# A nanobody against ferredoxin, one side chain at a time

The most distinctive residue at this site on ferredoxin is a helical arginine, which the starting nanobody surrounds with aromatic side chains from CDR3. Beside it lie a valine and a proline, then an acidic stretch facing CDR2. All complexes here are modelled, and every binding outcome is a prediction from them rather than a measurement.

Target: MAYVITERCASTKDASCTRVCPVECIHPTPDEPGYATAEQLYIDPDECIDCDACMEACPVDAIYPERRLPAEFADAAQRNAKYYA

Starting nanobody: EVQLVESGGGVVQPGGSLRLSCAASGFTSRRYWDYWYRQAAGIERELIATISSSGRTRYVDSVKGRFTISRDNSENTMYLQMNSLRAEDTGLYYCARYERLYGGWYGYLRYWGQGTLVTVSS

Predicted structure:
Amino acid sequence: MAYVITERCASTKDASCTRVCPVECIHPTPDEPGYATAEQLYIDPDECIDCDACMEACPVDAIYPERRLPAEFADAAQRNAKYYA
Amino acid sequence: EVQLVESGGGVVQPGGSLRLSCAASGFTSRRYWDYWYRQAAGIERELIATISSSGRTRYVDSVKGRFTISRDNSENTMYLQMNSLRAEDTGLYYCARYERLYGGWYGYLRYWGQGTLVTVSS
Repeated sequence: MAYVITERCASTKDASCTRVCPVECIHPTPDEPGYATAEQLYIDPDECIDCDACMEACPVDAIYPERRLPAEFADAAQRNAKYYA
Repeated sequence: EVQLVESGGGVVQPGGSLRLSCAASGFTSRRYWDYWYRQAAGIERELIATISSSGRTRYVDSVKGRFTISRDNSENTMYLQMNSLRAEDTGLYYCARYERLYGGWYGYLRYWGQGTLVTVSS
């Protein structure tokens, strides 16, 4: 089961999460094209290994395991997956 | 100077055990994300285990149940206990650490050890 970045990320796009990801499945990074225009960062659910590093690094608590996704962010899992589709 | 140094690699029979150590020195913060990777000949370096800053552990399926990652913060050392070793576990084993110096993407630095060789052969 993957972790999911919610729209709480949109206000900051801090990117600590993508820095600590051991499989580099979180995009866009600040060094990648599209970072400035992306609404938020996104986790690739097919690459995520469920390691919790990204959630621990996030300063705005934007990241949850899918099974604990708050109801107010119900669409976030699909939004993350669609970015990589 | 900041360093990670692995030790404990060697030659072992199939079914055997090894314990790798990763000694950390020169780190000033207390927020670490630590990893073990391995690299077999002709293959990209692959993640095998993680231990998060709060101590949560995660393993790739190929080593789950056989390997255990741990960390002793008082000794600044991370370990990988490897049991039930198989020939396919042969490779160069690296520890890696992300250290958070300050917030934001540029406040994290990743460090690699030099690697310790593990050979599983009869």

Numbering runs sequentially along each chain, not by an antibody scheme. Each trial modifies the working design, meaning the best variant so far, and is compared with it.

## Around the target's Arg19 and Val20

Swapped into the starting design, Trp105Leu impairs predicted binding. This CDR3 tryptophan lies against the target's Ala15, Arg19, Thr29, Pro30 and Asp31, and its backbone hydrogen-bonds to Arg19. Leucine may fit that surface less well than a flat ring, but the variant has no reliable pose to confirm it. Trp105 stays.

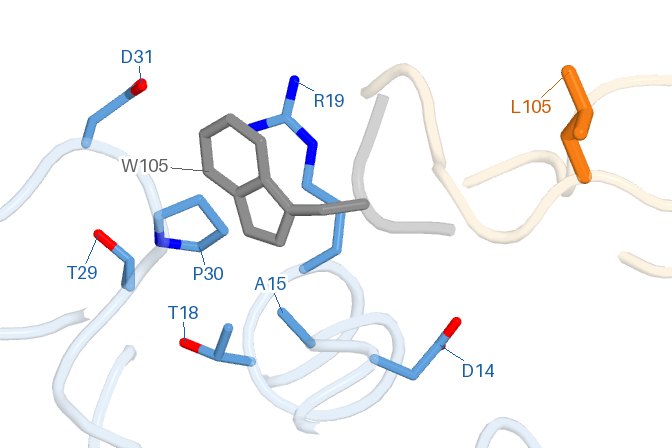
Trp105Leu overlaid on the earlier pose, with the old side chain gray, the new one orange, and target residues including Ala15, Arg19 and Pro30 blue. Dashes in these pictures mark polar contacts in a single prediction; the discussion ignores those that don't recur across predictions.

With Trp33Tyr in place, predicted binding falls. In CDR1, Trp33 bridges two target helices, touching Val20, Ala53, Glu56 and Ala57 and hydrogen-bonding to Glu56. The variant's placement is uncertain, but tyrosine's smaller ring plausibly cannot span the same patch. The substitution is dropped.

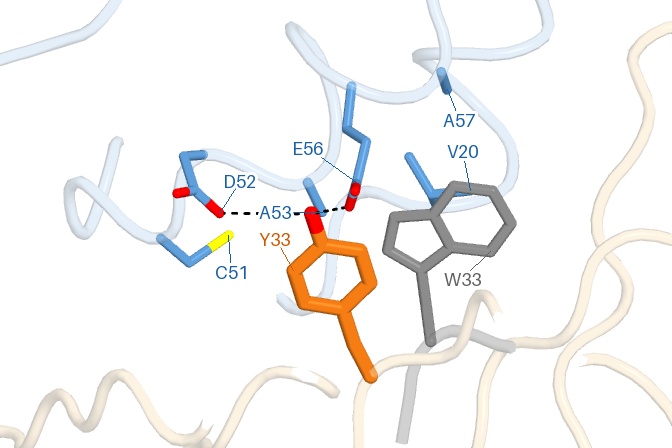
Trp33Tyr beside target Val20, Ala53, Glu56 and Ala57.

Engineered into the working design, Tyr108Lys loosens modelled binding. The CDR3 tyrosine covers target Ser16, Arg19 and Val20. No dependable pose emerges for lysine, which would remove the ring and bring a positive charge near Arg19, a likely poor trade even on an acidic protein. Tyr108 is kept.

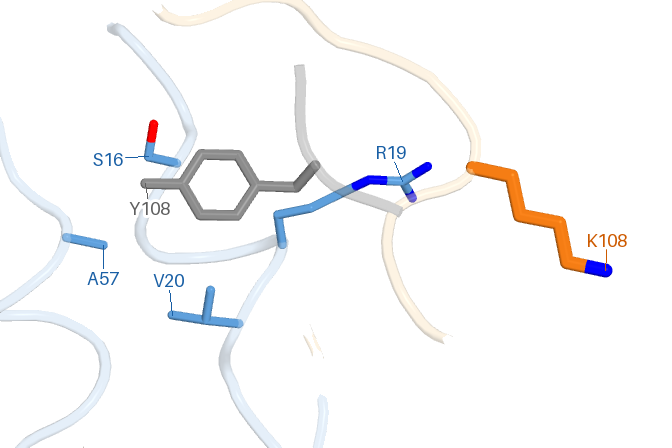
Tyr108Lys overlaid on the earlier pose, near target Ser16, Arg19 and Val20.

The computed verdict on Leu109Gly is improved binding. Neither residue at this CDR3 position touches the target consistently, so the effect looks indirect, perhaps through glycine letting the loop settle differently. The binder's Thr50, Trp105 and Tyr106 gain contacts with target Cys51, Thr18 and Pro30 respectively, while its Tyr98 loses both packing and a hydrogen bond with Arg19. Gly109 is carried forward.

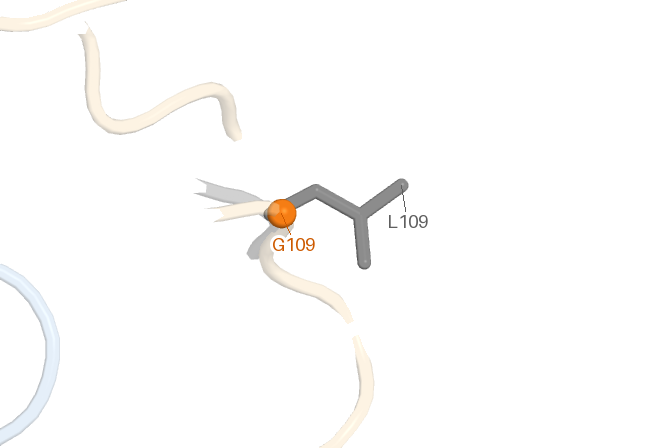
Leu109Gly, with no target residue close enough to draw.

## CDR2 and the flanks of CDR3

Swapped in together, Thr50Ser and Gly104Asn severely impair predicted binding. Thr50 in CDR2 rests against target Cys51, and the backbone of Gly104 in CDR3 hydrogen-bonds to target Asp14. Serine gives up a methyl group and asparagine restricts the backbone, but without a trustworthy pose or separate variants, neither can be blamed. Both are discarded.

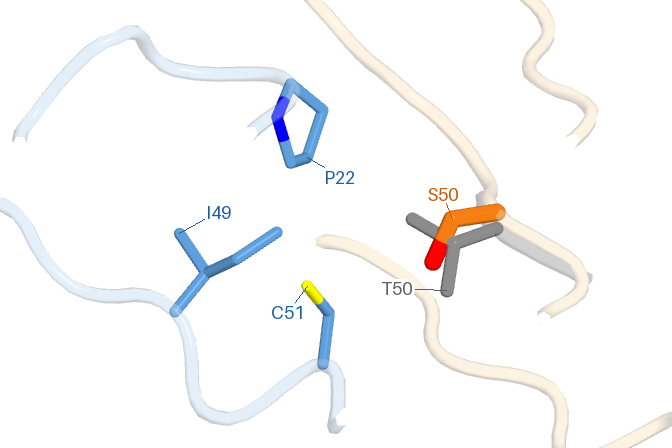
Thr50Ser near target Pro22, Ile49 and Cys51.

With Thr50Trp and Tyr108Asn in place, predicted binding falls sharply. The complex cannot be placed with confidence. Tryptophan may be too bulky where threonine meets target Cys51, and asparagine is a small replacement for a tyrosine that now hydrogen-bonds to target Ser16 while covering Arg19 and Val20. The working design is unchanged.

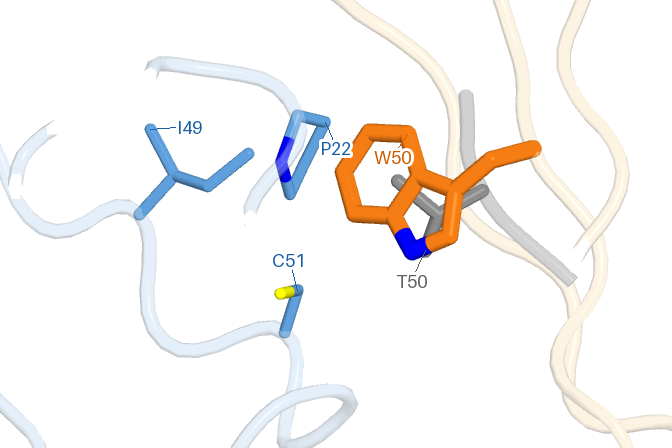
Thr50Trp near target Pro22, Ile49 and Cys51.

Engineered into the working design, Arg56Asn and Tyr98Val greatly tighten modelled binding. In CDR2, Arg56 forms a salt bridge with target Asp52 but also sits near target Arg68. Neutral asparagine hydrogen-bonds to Asp52 without that possible repulsion. In CDR3, valine keeps the tyrosine's contact with target Val20 using much less bulk.

The loop's other contacts shift too. The binder's Tyr108 and Arg110 gain hydrogen bonds with target Arg19, Trp105 trades packing on target Thr18 for a hydrogen bond, and backbone bonds to target Asp14 disappear. Charge relief, a better-seated loop or both could explain the gain, and both substitutions are carried forward.

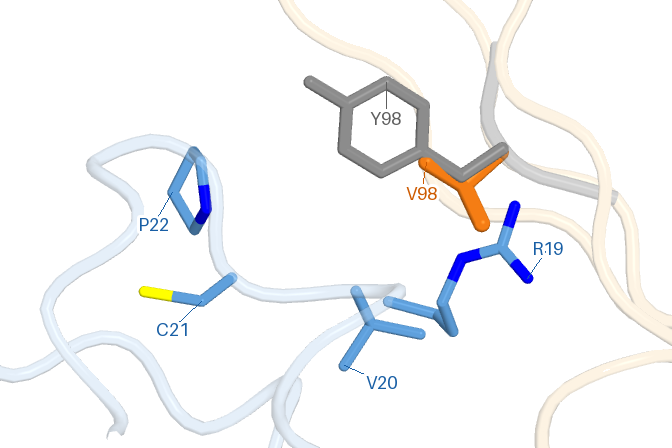
Tyr98Val beside target Arg19, Val20, Cys21 and Pro22.

## CDR1 and CDR3 along the Ser16 to Pro22 stretch

The computed verdict on Trp33Asn with Arg110Val is greatly reduced binding. The pair removes the ring lying on target Val20, Ala53 and Ala57, along with a CDR3 side chain that hydrogen-bonds to the target backbone at Arg19 and Cys21. Either loss could matter, and the variant yields no convincing pose. Neither substitution is kept.

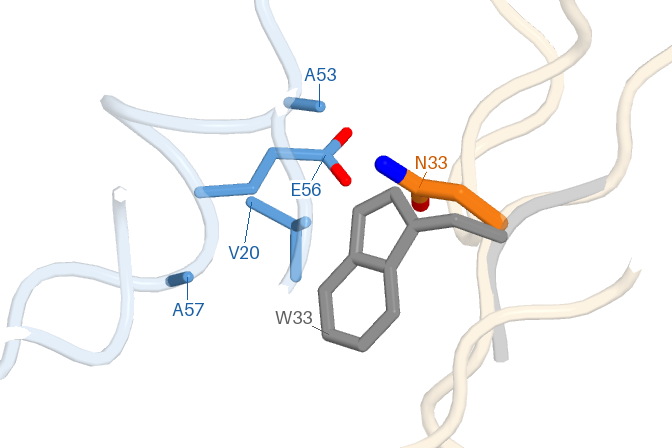
Trp33Asn overlaid on the earlier pose, near target Val20, Ala53, Glu56 and Ala57.

Swapped in as a set, Asn56Arg, Val98Ile and Trp105Gly strongly impair predicted binding. Arg56 touches target Asp52 without asparagine's hydrogen bond, and Ile98 still meets target Val20. Gly105 only grazes target Asp14, where tryptophan covers Ala15, Arg19, Pro30 and Asp31. The binder's Arg110 also loses its bond to Cys21. Position 105 shows the most visible loss, but its share is not isolated, and the set is dropped.

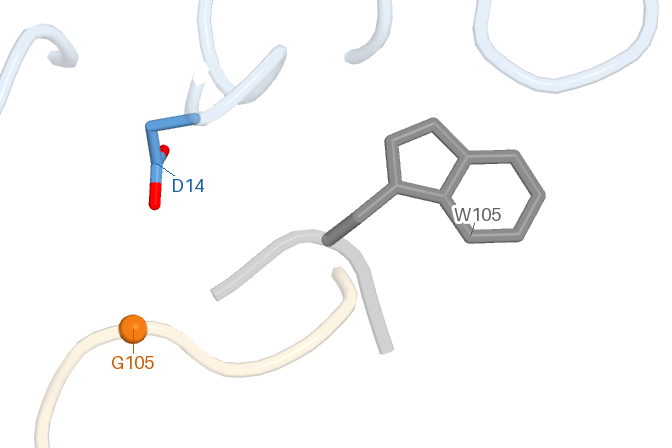
Trp105Gly near target Asp14, with the old binder overlaid on the new pose.

With Ser52Thr, Trp105Leu and Tyr108Asn in place, predicted binding falls steeply. Thr52 keeps serine's hydrogen bond to target Glu56 and adds packing. Leu105 touches target Ser16 and Arg19 but abandons Ala15, Pro30 and Asp31, while Asn108 retains only its backbone bond to Arg19. Thinner CDR3 packing is a plausible cause, although framework Leu47 also loses target Val23 and Ile49. None of the substitutions is retained.

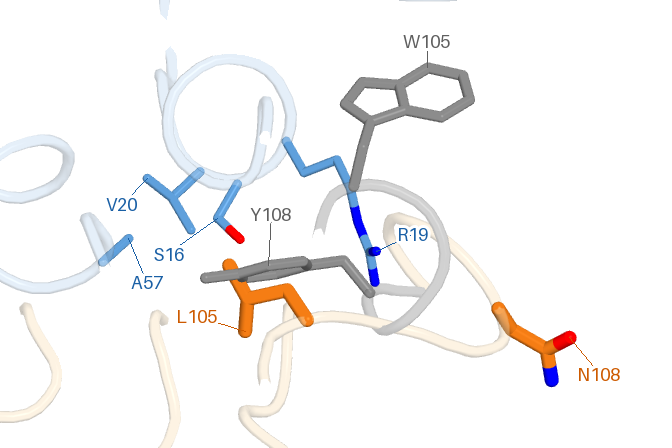
Trp105Leu and Tyr108Asn near target Ser16, Arg19 and Val20, with the old binder overlaid on the new pose.

Engineered in together, Tyr35Asp and Gly109Lys greatly loosen modelled binding. Tyr35 in CDR1 hydrogen-bonds to the backbone of target Val20 and lies against Pro22, whereas Gly109 only brushes target Arg19. The new geometry is unresolved, but aspartate lacks tyrosine's reach, and lysine could constrain the loop or repel Arg19. The working design stands.

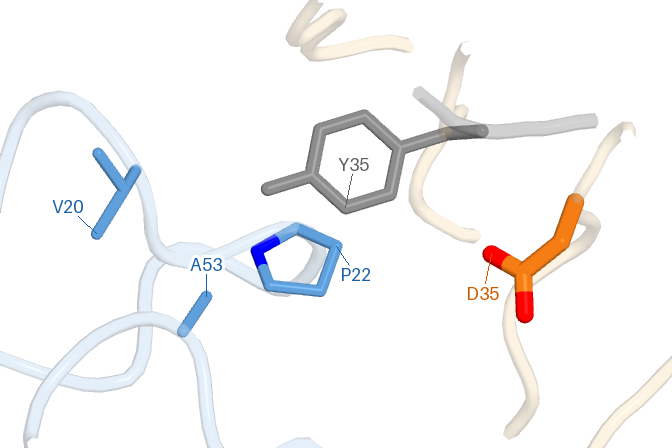
Tyr35Asp near target Val20, Pro22 and Ala53.

The computed verdict on Val98Leu is much weaker binding. Valine sits against target Val20, and the leucine variant has no reliable pose. Leucine is one carbon larger and branches farther from the backbone, which suggests that shape matters here beyond hydrophobicity. Val98 stays.

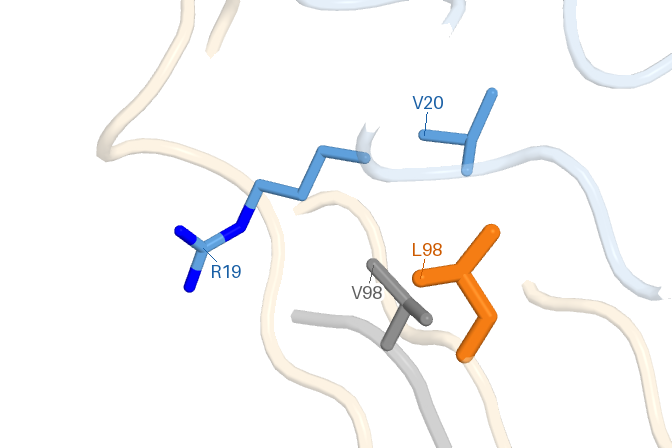
Val98Leu beside target Arg19 and Val20.

## The Ala15 to Pro30 surface and the Glu56 edge

Swapped into the working design, Trp105Ile impairs predicted binding. Isoleucine keeps the packing on target Ala15, Arg19 and Pro30 and the backbone bond to Arg19. It loses the Asp31 contact and the hydrogen bond to Thr18, so reduced reach may contribute. Tryptophan is retained.

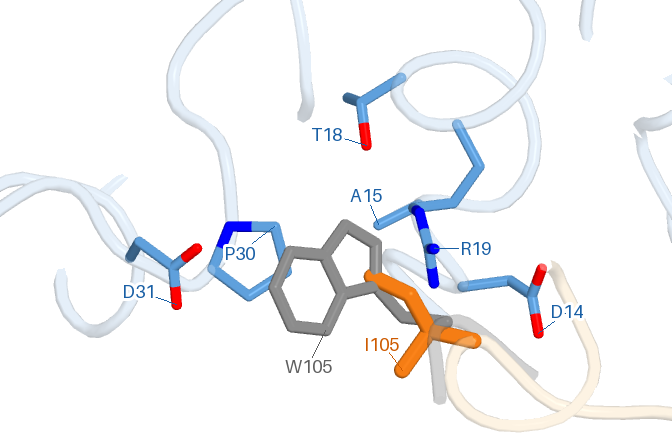
Trp105Ile among target Ala15, Thr18, Arg19, Pro30 and Asp31.

With Ser54Arg and Trp105Gly in place, predicted binding falls. Ser54 in CDR2 hydrogen-bonds to target Glu56 through both backbone and hydroxyl. Arginine merely leans on Glu56, forming no salt bridge despite the opposite charge. Gly105 makes backbone bonds to target Asp14 and Arg19 but supplies none of the ring's packing. Either loss may count, and both substitutions are dropped.

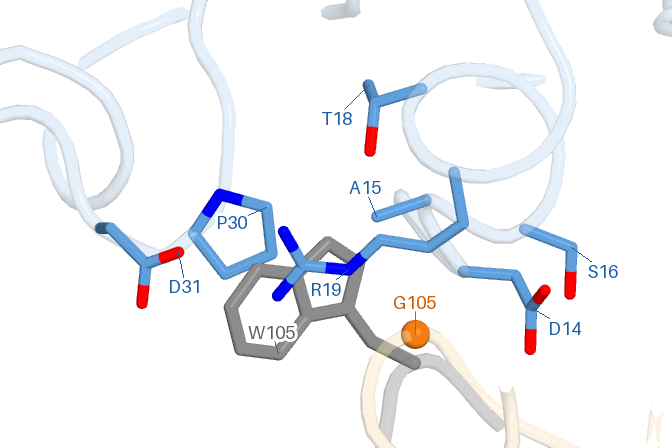
Trp105Gly among target Asp14, Ala15, Arg19 and Pro30.

Engineered in at once, Trp33Lys, Trp105Ser and Tyr108Val drastically loosen modelled binding. These aromatic residues together cover target Arg19, Val20 and the patches on either side. Removing them all probably leaves too little complementary surface, though no credible pose is available to inspect. The set is discarded.

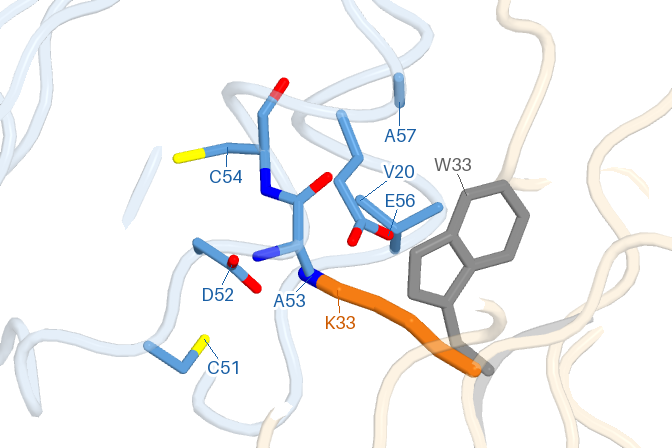
Trp33Lys overlaid on the earlier pose, near target Val20, Ala53, Glu56 and Ala57.

The computed verdict on Ser54Thr with Trp105Ser is roughly unchanged binding. Thr54 keeps a side-chain hydrogen bond to target Glu56 and adds packing, while the binder's Ser53 gains a bond to the same residue. Ser105 holds target Ala15 and Arg19 but gives up Thr18, Pro30 and Asp31. Threonine may offset a loss, or serine may suit this partly polar surface. Either way, a ring at 105 is not indispensable in the models. With no gain, the working design stays.

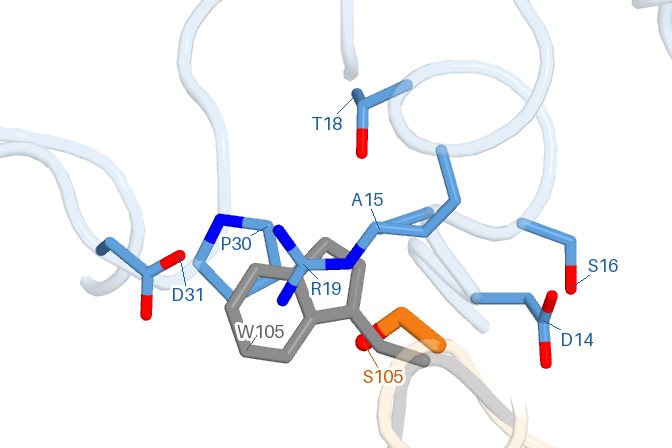
Trp105Ser among target Ala15, Thr18, Arg19, Pro30 and Asp31.

Swapped in alone, Tyr35Asp severely impairs predicted binding. It therefore needs no help from Gly109Lys to do damage. The pose is again uncertain, but the likely costs are the lost ring against target Pro22, the lost bond to the Val20 backbone, and a negative charge facing an acidic target. Tyr35 is kept.

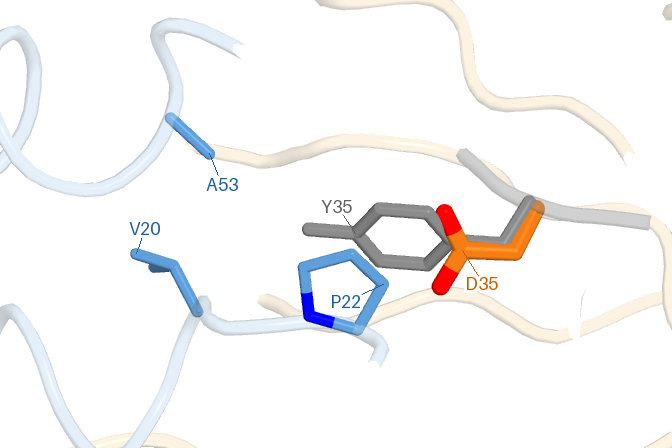
Tyr35Asp overlaid on the earlier pose, near target Val20, Pro22 and Ala53.

With Ser52Ile, Trp105Phe and Tyr106His in place, predicted binding rises. Ile52 exchanges serine's hydrogen bond to target Glu56 for packing on Asp52, Ala53 and Glu56. Phe105 loses the bond to target Thr18 but preserves the packing on Ala15, Arg19, Pro30 and Asp31 and the backbone bond to Arg19. His106, like tyrosine, only skims Arg19, and the binder's Asn56 loses its bond to target Asp52. The added CDR2 packing is a plausible contributor, but no variant isolates it. All three substitutions are carried forward.

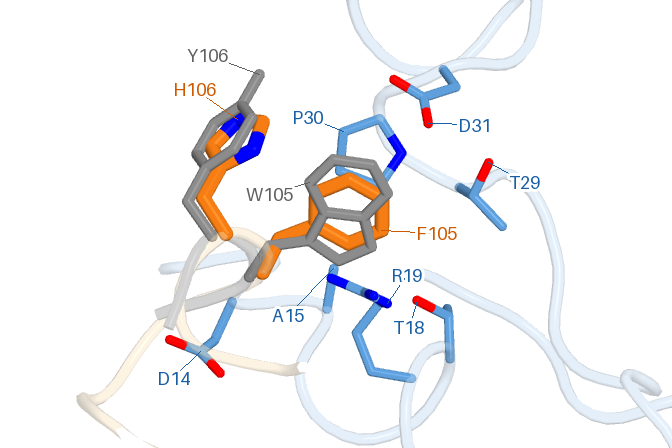
Trp105Phe and Tyr106His near target Ala15, Arg19, Pro30 and Asp31.

## The whole interface

The best design of the series carries Ser52Ile, Arg56Asn, Tyr98Val, Trp105Phe, Tyr106His and Leu109Gly. It is predicted to bind far better than the start, and its interface is modelled with confidence.

Final nanobody: EVQLVESGGGVVQPGGSLRLSCAASGFTSRRYWDYWYRQAAGIERELIATIISSGNTRYVDSVKGRFTISRDNSENTMYLQMNSLRAEDTGLYYCARVERLYGGFHGYGRYWGQGTLVTVSS

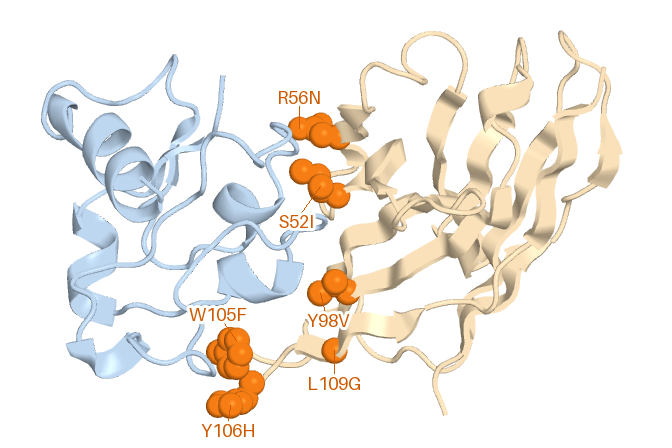
The final complex, with the target pale blue, the binder pale orange and side chains that differ from the start as orange spheres.

The predictions favor aromatic cover over the target's Arg19, Val20 and Pro22, supplied by the binder's Trp33, Tyr35 and Tyr108, each combining packing with a hydrogen bond. In CDR3, they favor compact valine at 98 and glycine at 109, with Arg110 reaching the target backbone. At 105, tryptophan does better than leucine or isoleucine, while phenylalanine and serine are each accommodated alongside other substitutions.

On the acidic side, the favored binder has Thr50 against target Pro22 and Cys51, Ile52 against Asp52, Ala53 and Glu56, a small hydroxyl side chain at 54, and neutral asparagine at 56. These CDR2 preferences are less certain because they come from combined substitutions.

The predictions argue against a smaller ring at binder position 33, aspartate at 35, leucine at 98, lysine at 108, and stripping several aromatic residues at once. They give no support to adding positive charge simply because ferredoxin is acidic, and instead favor side chains that fit the local shape and hydrogen-bonding partners.